# Designing a minibinder for a Streptomyces acyl carrier protein

The target is an acyl carrier protein from Streptomyces.

Target sequence: MKSEQSVHQALVALLDRTVEDLAPADIEWDSDLKDDLDIDSLARLEVIAAIEEHWSIKVPEEDAEELHTVRQTVDYIIEATNTPA

Starting binder sequence: SSEEERAALLRYIGLKSFLKKNPEYKEVLKEVKERQKEFDGKITAESLKELIEEIIELIKKVQQ

Folding the sequences together gives this model.
């Protein structure tokens, strides 16, 4: 079972290496991926694909459209990794 | 369609990874990143395939 802290740390590292010009210090729990972190439409899809690869989960488009903040994304990953397909 | 879109996305990600691993393509990668920021509206399989084709043409020009 993945801890909230470990998922958050991994997600921040993932965002840093996937999204150009994004500093880890600017990534806060309530940061909006689009509005606060300036993640463009294609970059968002890349982040979702990286999440799927890193945690070996599937994120359907309907679920991905609901992931607006870092906290929401962390919570989603935790729930998805604790619920086998 | 969403399966086709995901397949195109994975090809795009793989192509960018290839460019990152090969320094002779760093100017191509720079152009790709700029074009990525210019995407507007919905990302579709067709728009991703078009971008992939443009990148391949840029790669061919470097190889000439």

All structures and binding effects here are computed predictions, and experiments might show something different.

## Trial 1

How would E5R, in the binder's first helix, change engagement with the target?

Result: It is predicted to strengthen engagement. Binder E5 sits near target E61, another negative charge. R5 forms a salt bridge with E61 and rests against target L45, so the gain plausibly comes from turning repulsion into attraction and adding packing. This variant becomes the working design.

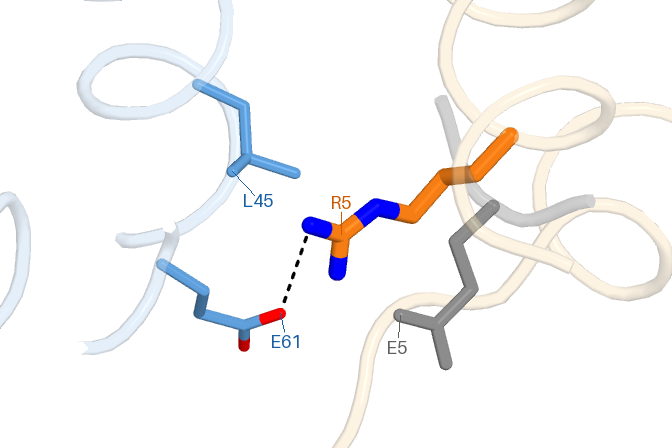
E5R beside target L45 and E61, with the old side chain in gray, the new one in orange and target residues in blue. Throughout, dashed lines are the polar contacts of just the one model drawn; only those that persist from model to model count as bonds in the text.

## Trial 2

Do L48M and L51F, in the binder's third helix, favour binding or disfavour it?

Result: Neither, the prediction suggests. M48 lies against target L42 as the leucine does, and F51 turns a marginal contact with L42 into fuller packing. This brings the pair no clear advantage, and neither substitution is kept.

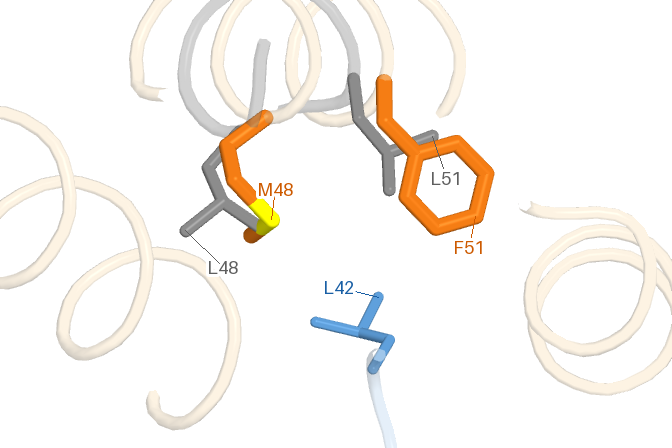
L48M and L51F beside target L42.

## Trial 3

Can K16G, in the binder's first helix, be regarded as beneficial?

Result: No, it is predicted to be highly detrimental. Binder K16 forms a salt bridge with target E46, whereas the variant cannot be placed reliably on the target. Glycine removes the charge and tends to destabilise helices, and either effect could contribute. K16 stays.

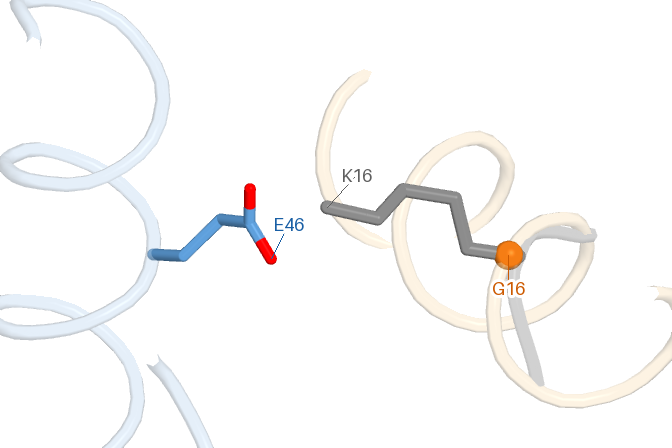
K16G near target E46, with the variant laid onto the earlier design's pose.

## Trial 4

Would a binder with R5T and R6Y, both in the first helix, be preferred over the working design?

Result: No, the working design is expected to bind better. T5 loses the arginine's contacts with target L45 and E61. Y6 gives up a salt bridge with target E52 and only grazes target A49. Binder Q36 also loses a hydrogen bond to target E46. Removing positive charges that face acidic residues is a likely cause, though neither substitution is isolated. Both arginines stay.

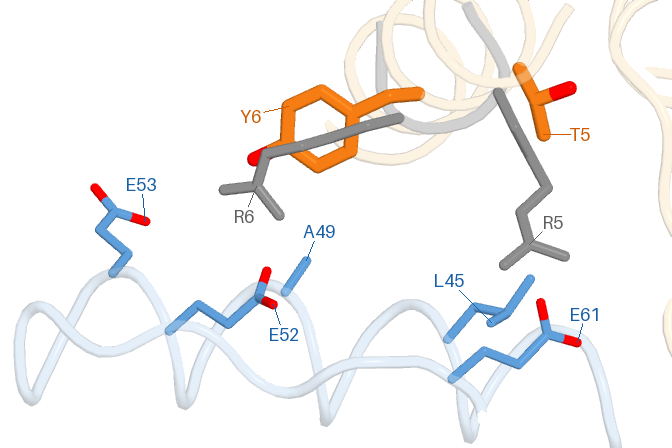
R5T and R6Y with target L45, A49, E52, E53 and E61.

## Trial 5

What is the binding consequence of R6M, in the binder's first helix, with I43A, in the loop before its third?

Result: Greatly reduced predicted binding, with no dependable bound arrangement. Methionine cannot reproduce the salt bridge from binder R6 to target E52, and alanine lacks most of the bulk that I43 sets against target S41, L42 and L45. Either loss could matter, and the pair is discarded.

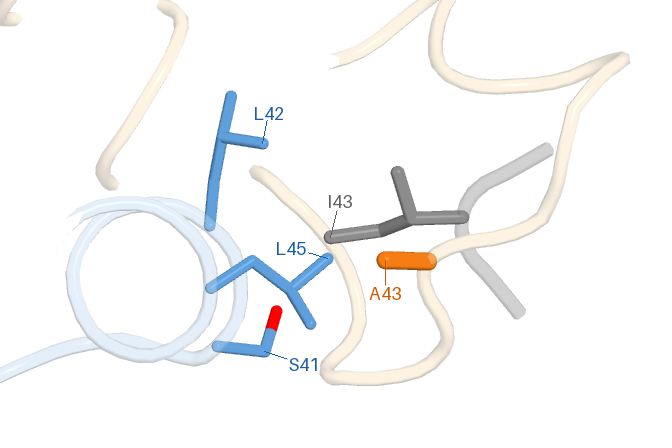
I43A with target S41, L42 and L45.

## Trial 6

Is a binder with L29F, in the second helix, predicted to bind more strongly?

Result: Yes, it appears to. L29 has no lasting contact with the target, but the larger phenylalanine reaches E20 in a target loop. Binder K33 also moves its salt bridge from target E20 to D21. The added packing may explain the gain, and L29F joins the working design.

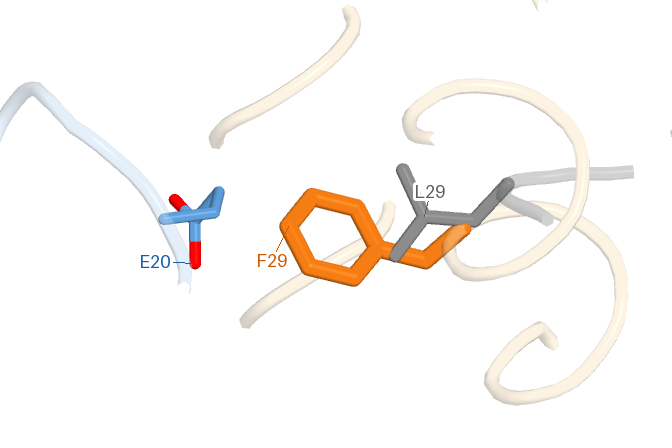
L29F beside target E20.

## Trial 7

How would the binder loop substitutions D40T and K42H change engagement?

Result: They leave predicted engagement about the same. Neither position holds a steady contact with the target before or after. Binder F39 gains packing against target L42, without evident benefit. The working design is unchanged.

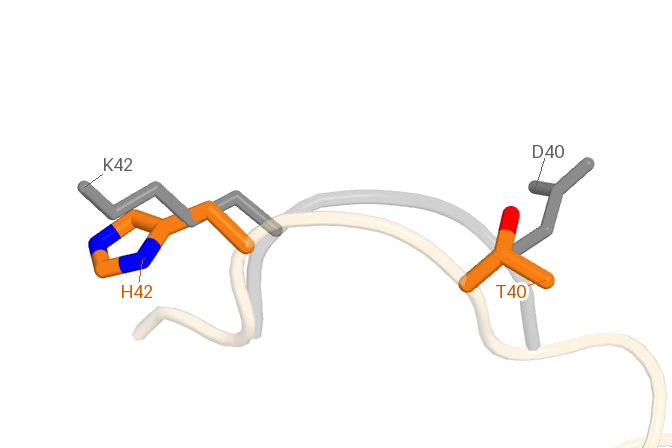
Binder D40T and K42H, with no target residue close enough to be drawn.

## Trial 8

Do K16R, in the binder's first helix, and I43M, in its loop, favour binding or disfavour it?

Result: They strongly disfavour predicted binding, and no reliable complex emerges. Both look conservative, yet arginine changes the shape of the charged group facing target E46, and methionine replaces a branched side chain against target S41, L42 and L45. Precise fit may matter at either site or both. The pair is dropped.

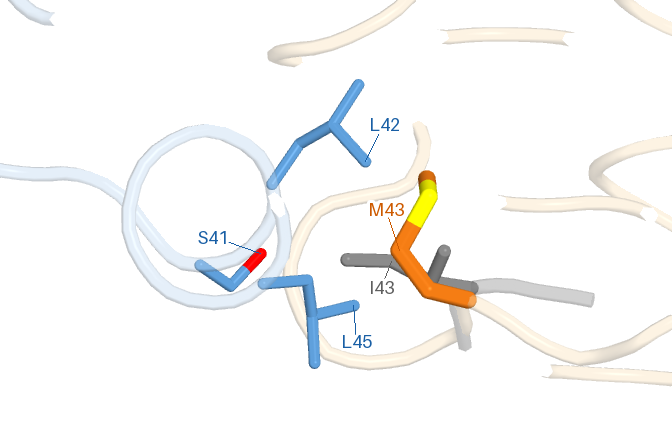
I43M with target S41, L42 and L45.

## Trial 9

Can Y12F, in the binder's first helix, together with I43H in its loop, be regarded as beneficial?

Result: No, the pair is modelled as detrimental. F12 keeps the tyrosine's contact with target L42 and adds target E46. H43 keeps the isoleucine's packing partners and adds a hydrogen bond to target S41. However, binder R5 comes away from target L45. A polar histidine may suit this leucine patch poorly, but its effect cannot be separated from that of Y12F. Neither is kept.

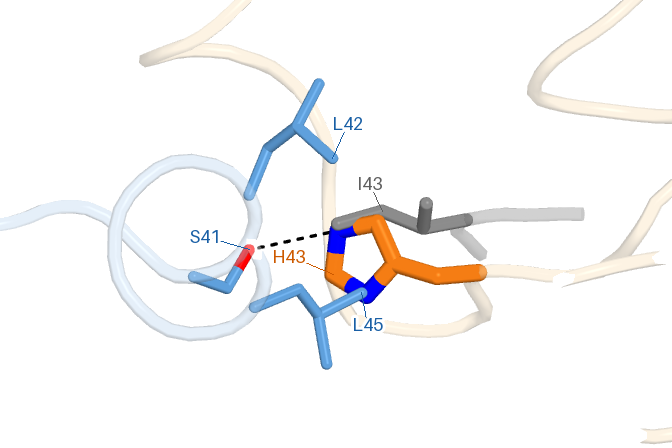
I43H with target S41, L42 and L45.

## Trial 10

Would a binder with L9Q, in the first helix, be preferred over the working design?

Result: No, the working design is predicted to bind far better. Q9 still lies against target L45 and even hydrogen-bonds to its backbone, while binder R5 again loses its packing there. The new bond probably fails to repay the cost of putting a polar amide into a hydrophobic contact. L9 stays.

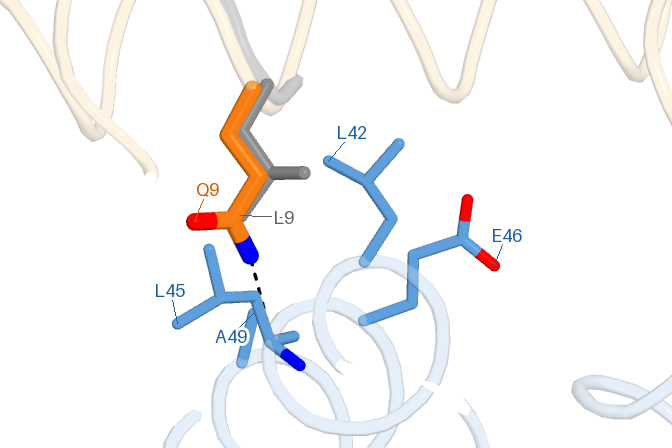
L9Q with target L42, L45, E46 and A49.

## Trial 11

What is the binding consequence of G14P, in the binder's first helix, with D40T in its loop?

Result: Enhanced predicted binding. Neither position engages the target steadily before or after, so contacts do not explain the gain. Proline restricts the backbone and might alter the helix's shape, but it is not tested alone. Both substitutions enter the working design.

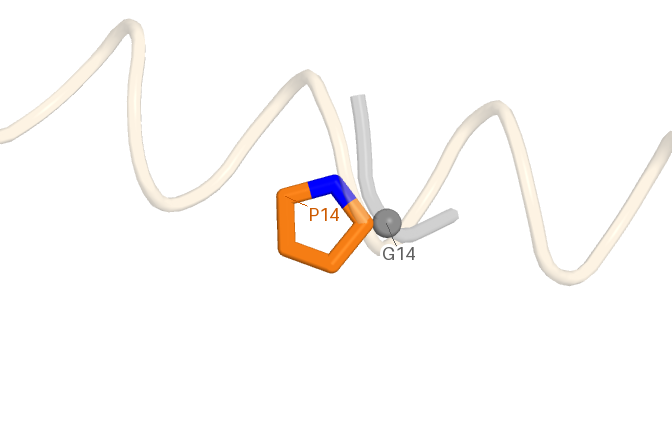
Binder G14P, with no target residue close enough to be drawn.

## Trial 12

Is a binder with Q36A, in the second helix, predicted to bind more strongly?

Result: No, it appears to bind more weakly. Q36 hydrogen-bonds to target D40 and E46 and packs against target D40 and L42, which alanine only brushes. Binder Y12 and K16 gain packing with target E46, and K16 gains a salt bridge with target E20, but these seem insufficient to replace the glutamine. Q36 stays.

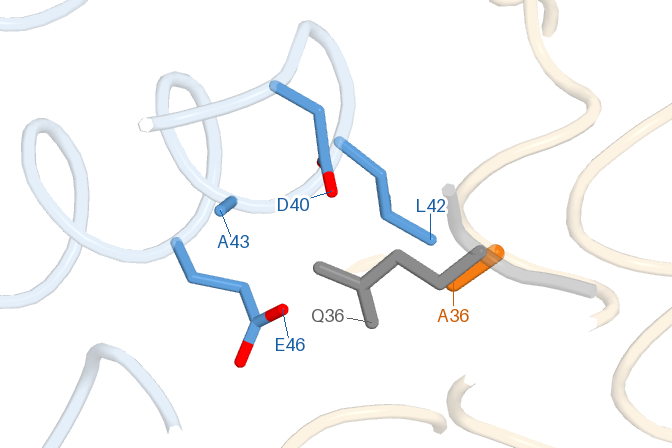
Q36A with target D40, L42, A43 and E46.

## Trial 13

How would K37R, in the binder's second helix, and K42H, in its loop, change engagement?

Result: They leave computed engagement essentially unchanged. R37 preserves the lysine's salt bridges with target D38 and D40 and its hydrogen bond to the D38 backbone, though not its packing against D40. H42 loses only a faint contact with target E61. The preserved polar contacts may explain the tie, and neither substitution is adopted.

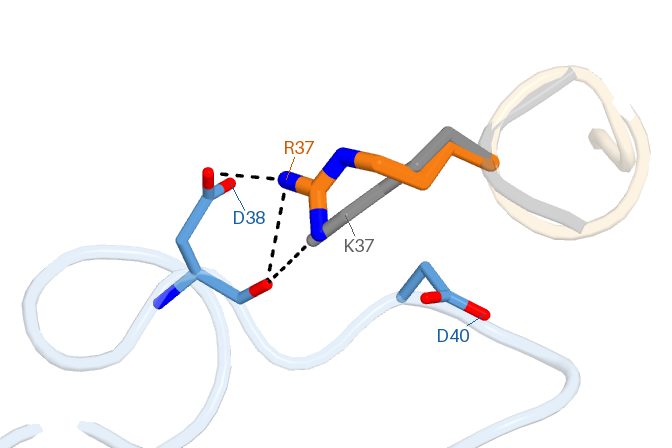
K37R beside target D38 and D40.

## Trial 14

Does the binder loop substitution K42H, on its own, favour binding or disfavour it?

Result: Neither, according to the prediction. K42 scarcely reaches target E61 and H42 makes no lasting contact, suggesting that this position contributes little. The working design keeps K42.

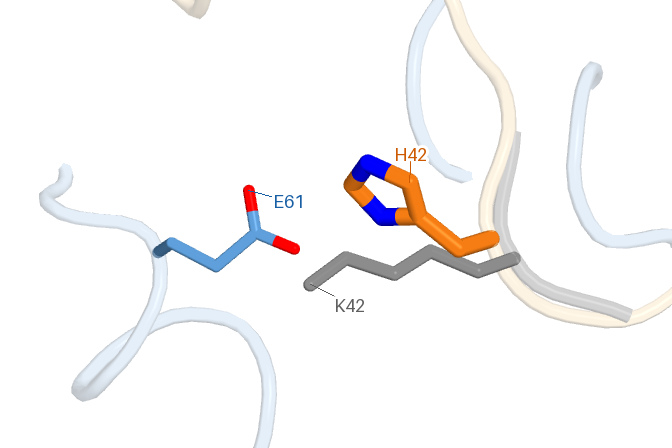
K42H near target E61.

## Trial 15

Can S2E, in the binder's first helix, with E53R, in its third, be regarded as beneficial?

Result: No, the pair is predicted to be severely detrimental. Binder S2 has no steady contact, whereas E2 brings a negative charge near target E61. Binder position 53 stays off the interface, and binder K37 loses its hydrogen bond to target D38 and its packing against target D40. Repulsion is a plausible cause, though an indirect effect of E53R cannot be excluded. Both are discarded.

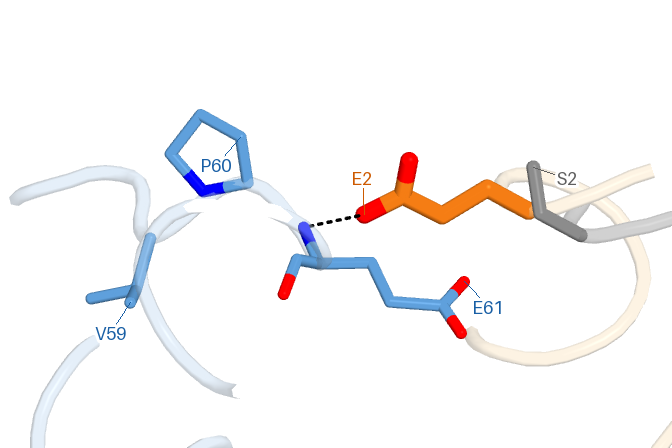
S2E with target V59, P60 and E61.

## Trial 16

Would a binder with K37R, in the second helix, and L51F, in the third, be preferred over the working design?

Result: Yes, it is expected to bind better. F51 settles against target L42, which L51 hardly reaches, and binder Y12 gains contact with target E46. R37 keeps the hydrogen bond to the target D38 backbone and the salt bridge with target D40, but loses the lysine's other contacts. Fuller cover of L42 may help, yet each substitution has appeared in a neutral pair, so neither earns sole credit. Both are carried forward.

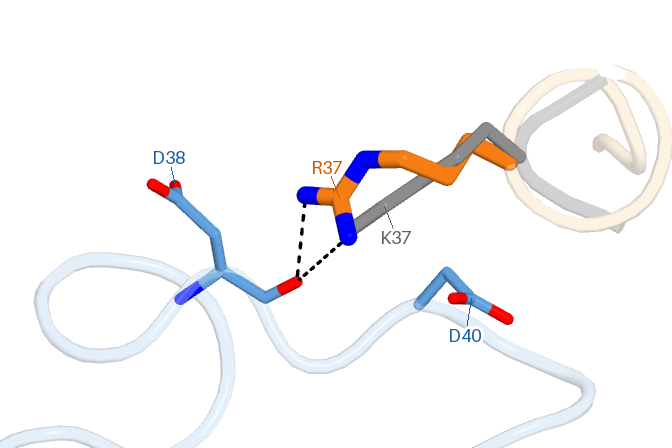
K37R beside target D38 and D40.

## Trial 17

What is the binding consequence of Q36A in the second helix of this updated working design?

Result: Reduced predicted binding, as before. The hydrogen bonds to target D40 and E46 disappear, and binder L48 loses contact with target L42. Binder K16 again gains a salt bridge with target E20, apparently without making up the difference. Q36 is retained.

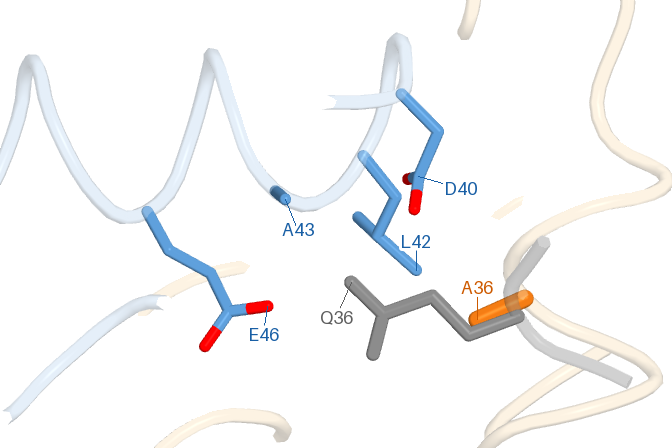
Q36A with target D40, L42, A43 and E46.

## Trial 18

Is the current working design predicted to bind more strongly with K42H in its loop?

Result: No, it appears comparable. Lysine and histidine both merely skim target E61, again consistent with a peripheral position. K42 stays.

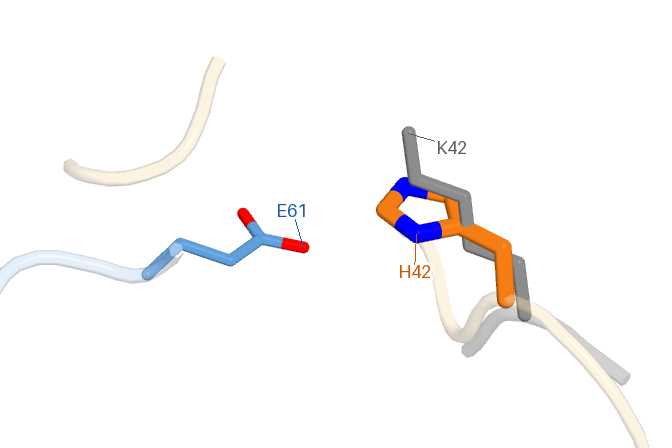
K42H near target E61.

## Trial 19

How would Y12R, in the binder's first helix, change engagement?

Result: It sharply weakens predicted engagement, leaving no trustworthy bound structure. Y12 lies against target L42 and E46. Arginine might seem a good partner for the glutamate, but the site probably depends on aromatic packing that a flexible, charged side chain cannot supply. Y12 stays.

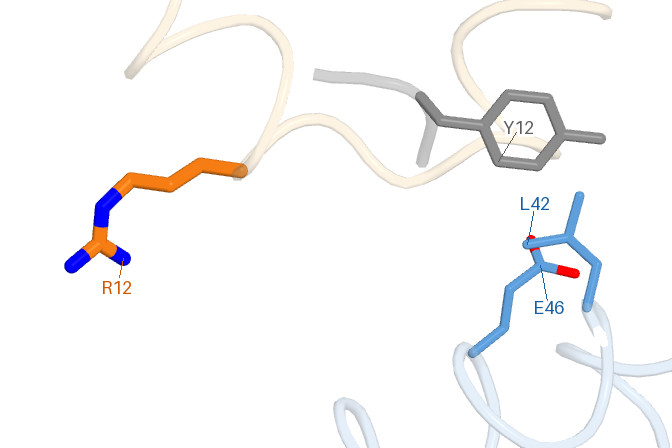
Y12R near target L42 and E46, with the variant laid onto the earlier design's pose.

## The final design

The best design comes from trial 16 and carries E5R, G14P, L29F, K37R, D40T and L51F. It is predicted to bind far better than the starting binder, and its interface is modelled with confidence.

Final binder sequence: SSEERRAALLRYIPLKSFLKKNPEYKEVFKEVKERQREFTGKITAESLKEFIEEIIELIKKVQQ

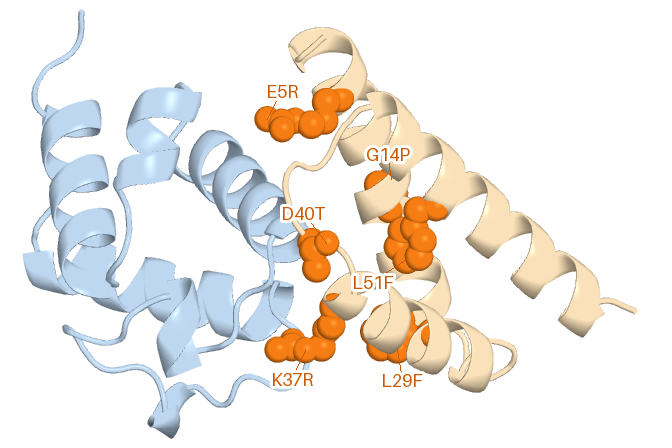
The final complex, with the target in pale blue, the binder in pale orange and side chains that differ from the start as orange spheres.

## What this target wants from a binder

The predictions favour hydrophobic cover for target L42 and L45, supplied by aliphatic side chains at binder positions 9, 43 and 48 and aromatic ones at 12, 39 and 51. Binder F29 extends the packing to target E20.

Around this patch, they favour positive charges facing the target's acidic residues: binder R5 with target E61, R6 with E52, K16 with E46, K20 with E20, K33 with D21 and R37 with D40. Binder Q36 adds hydrogen bonds to target D40 and E46 that alanine cannot make.

In the binder, the predictions argue against acidic residues near target E61, glutamine at 9, arginine at 12, and stripping the side chain from K16 or Q36. Every variant that replaces binder R6 or I43 also fares worse, although each carries a second substitution. An extra hydrogen bond is, on this evidence, a poor reason to give up a hydrophobic side chain facing the target's leucines.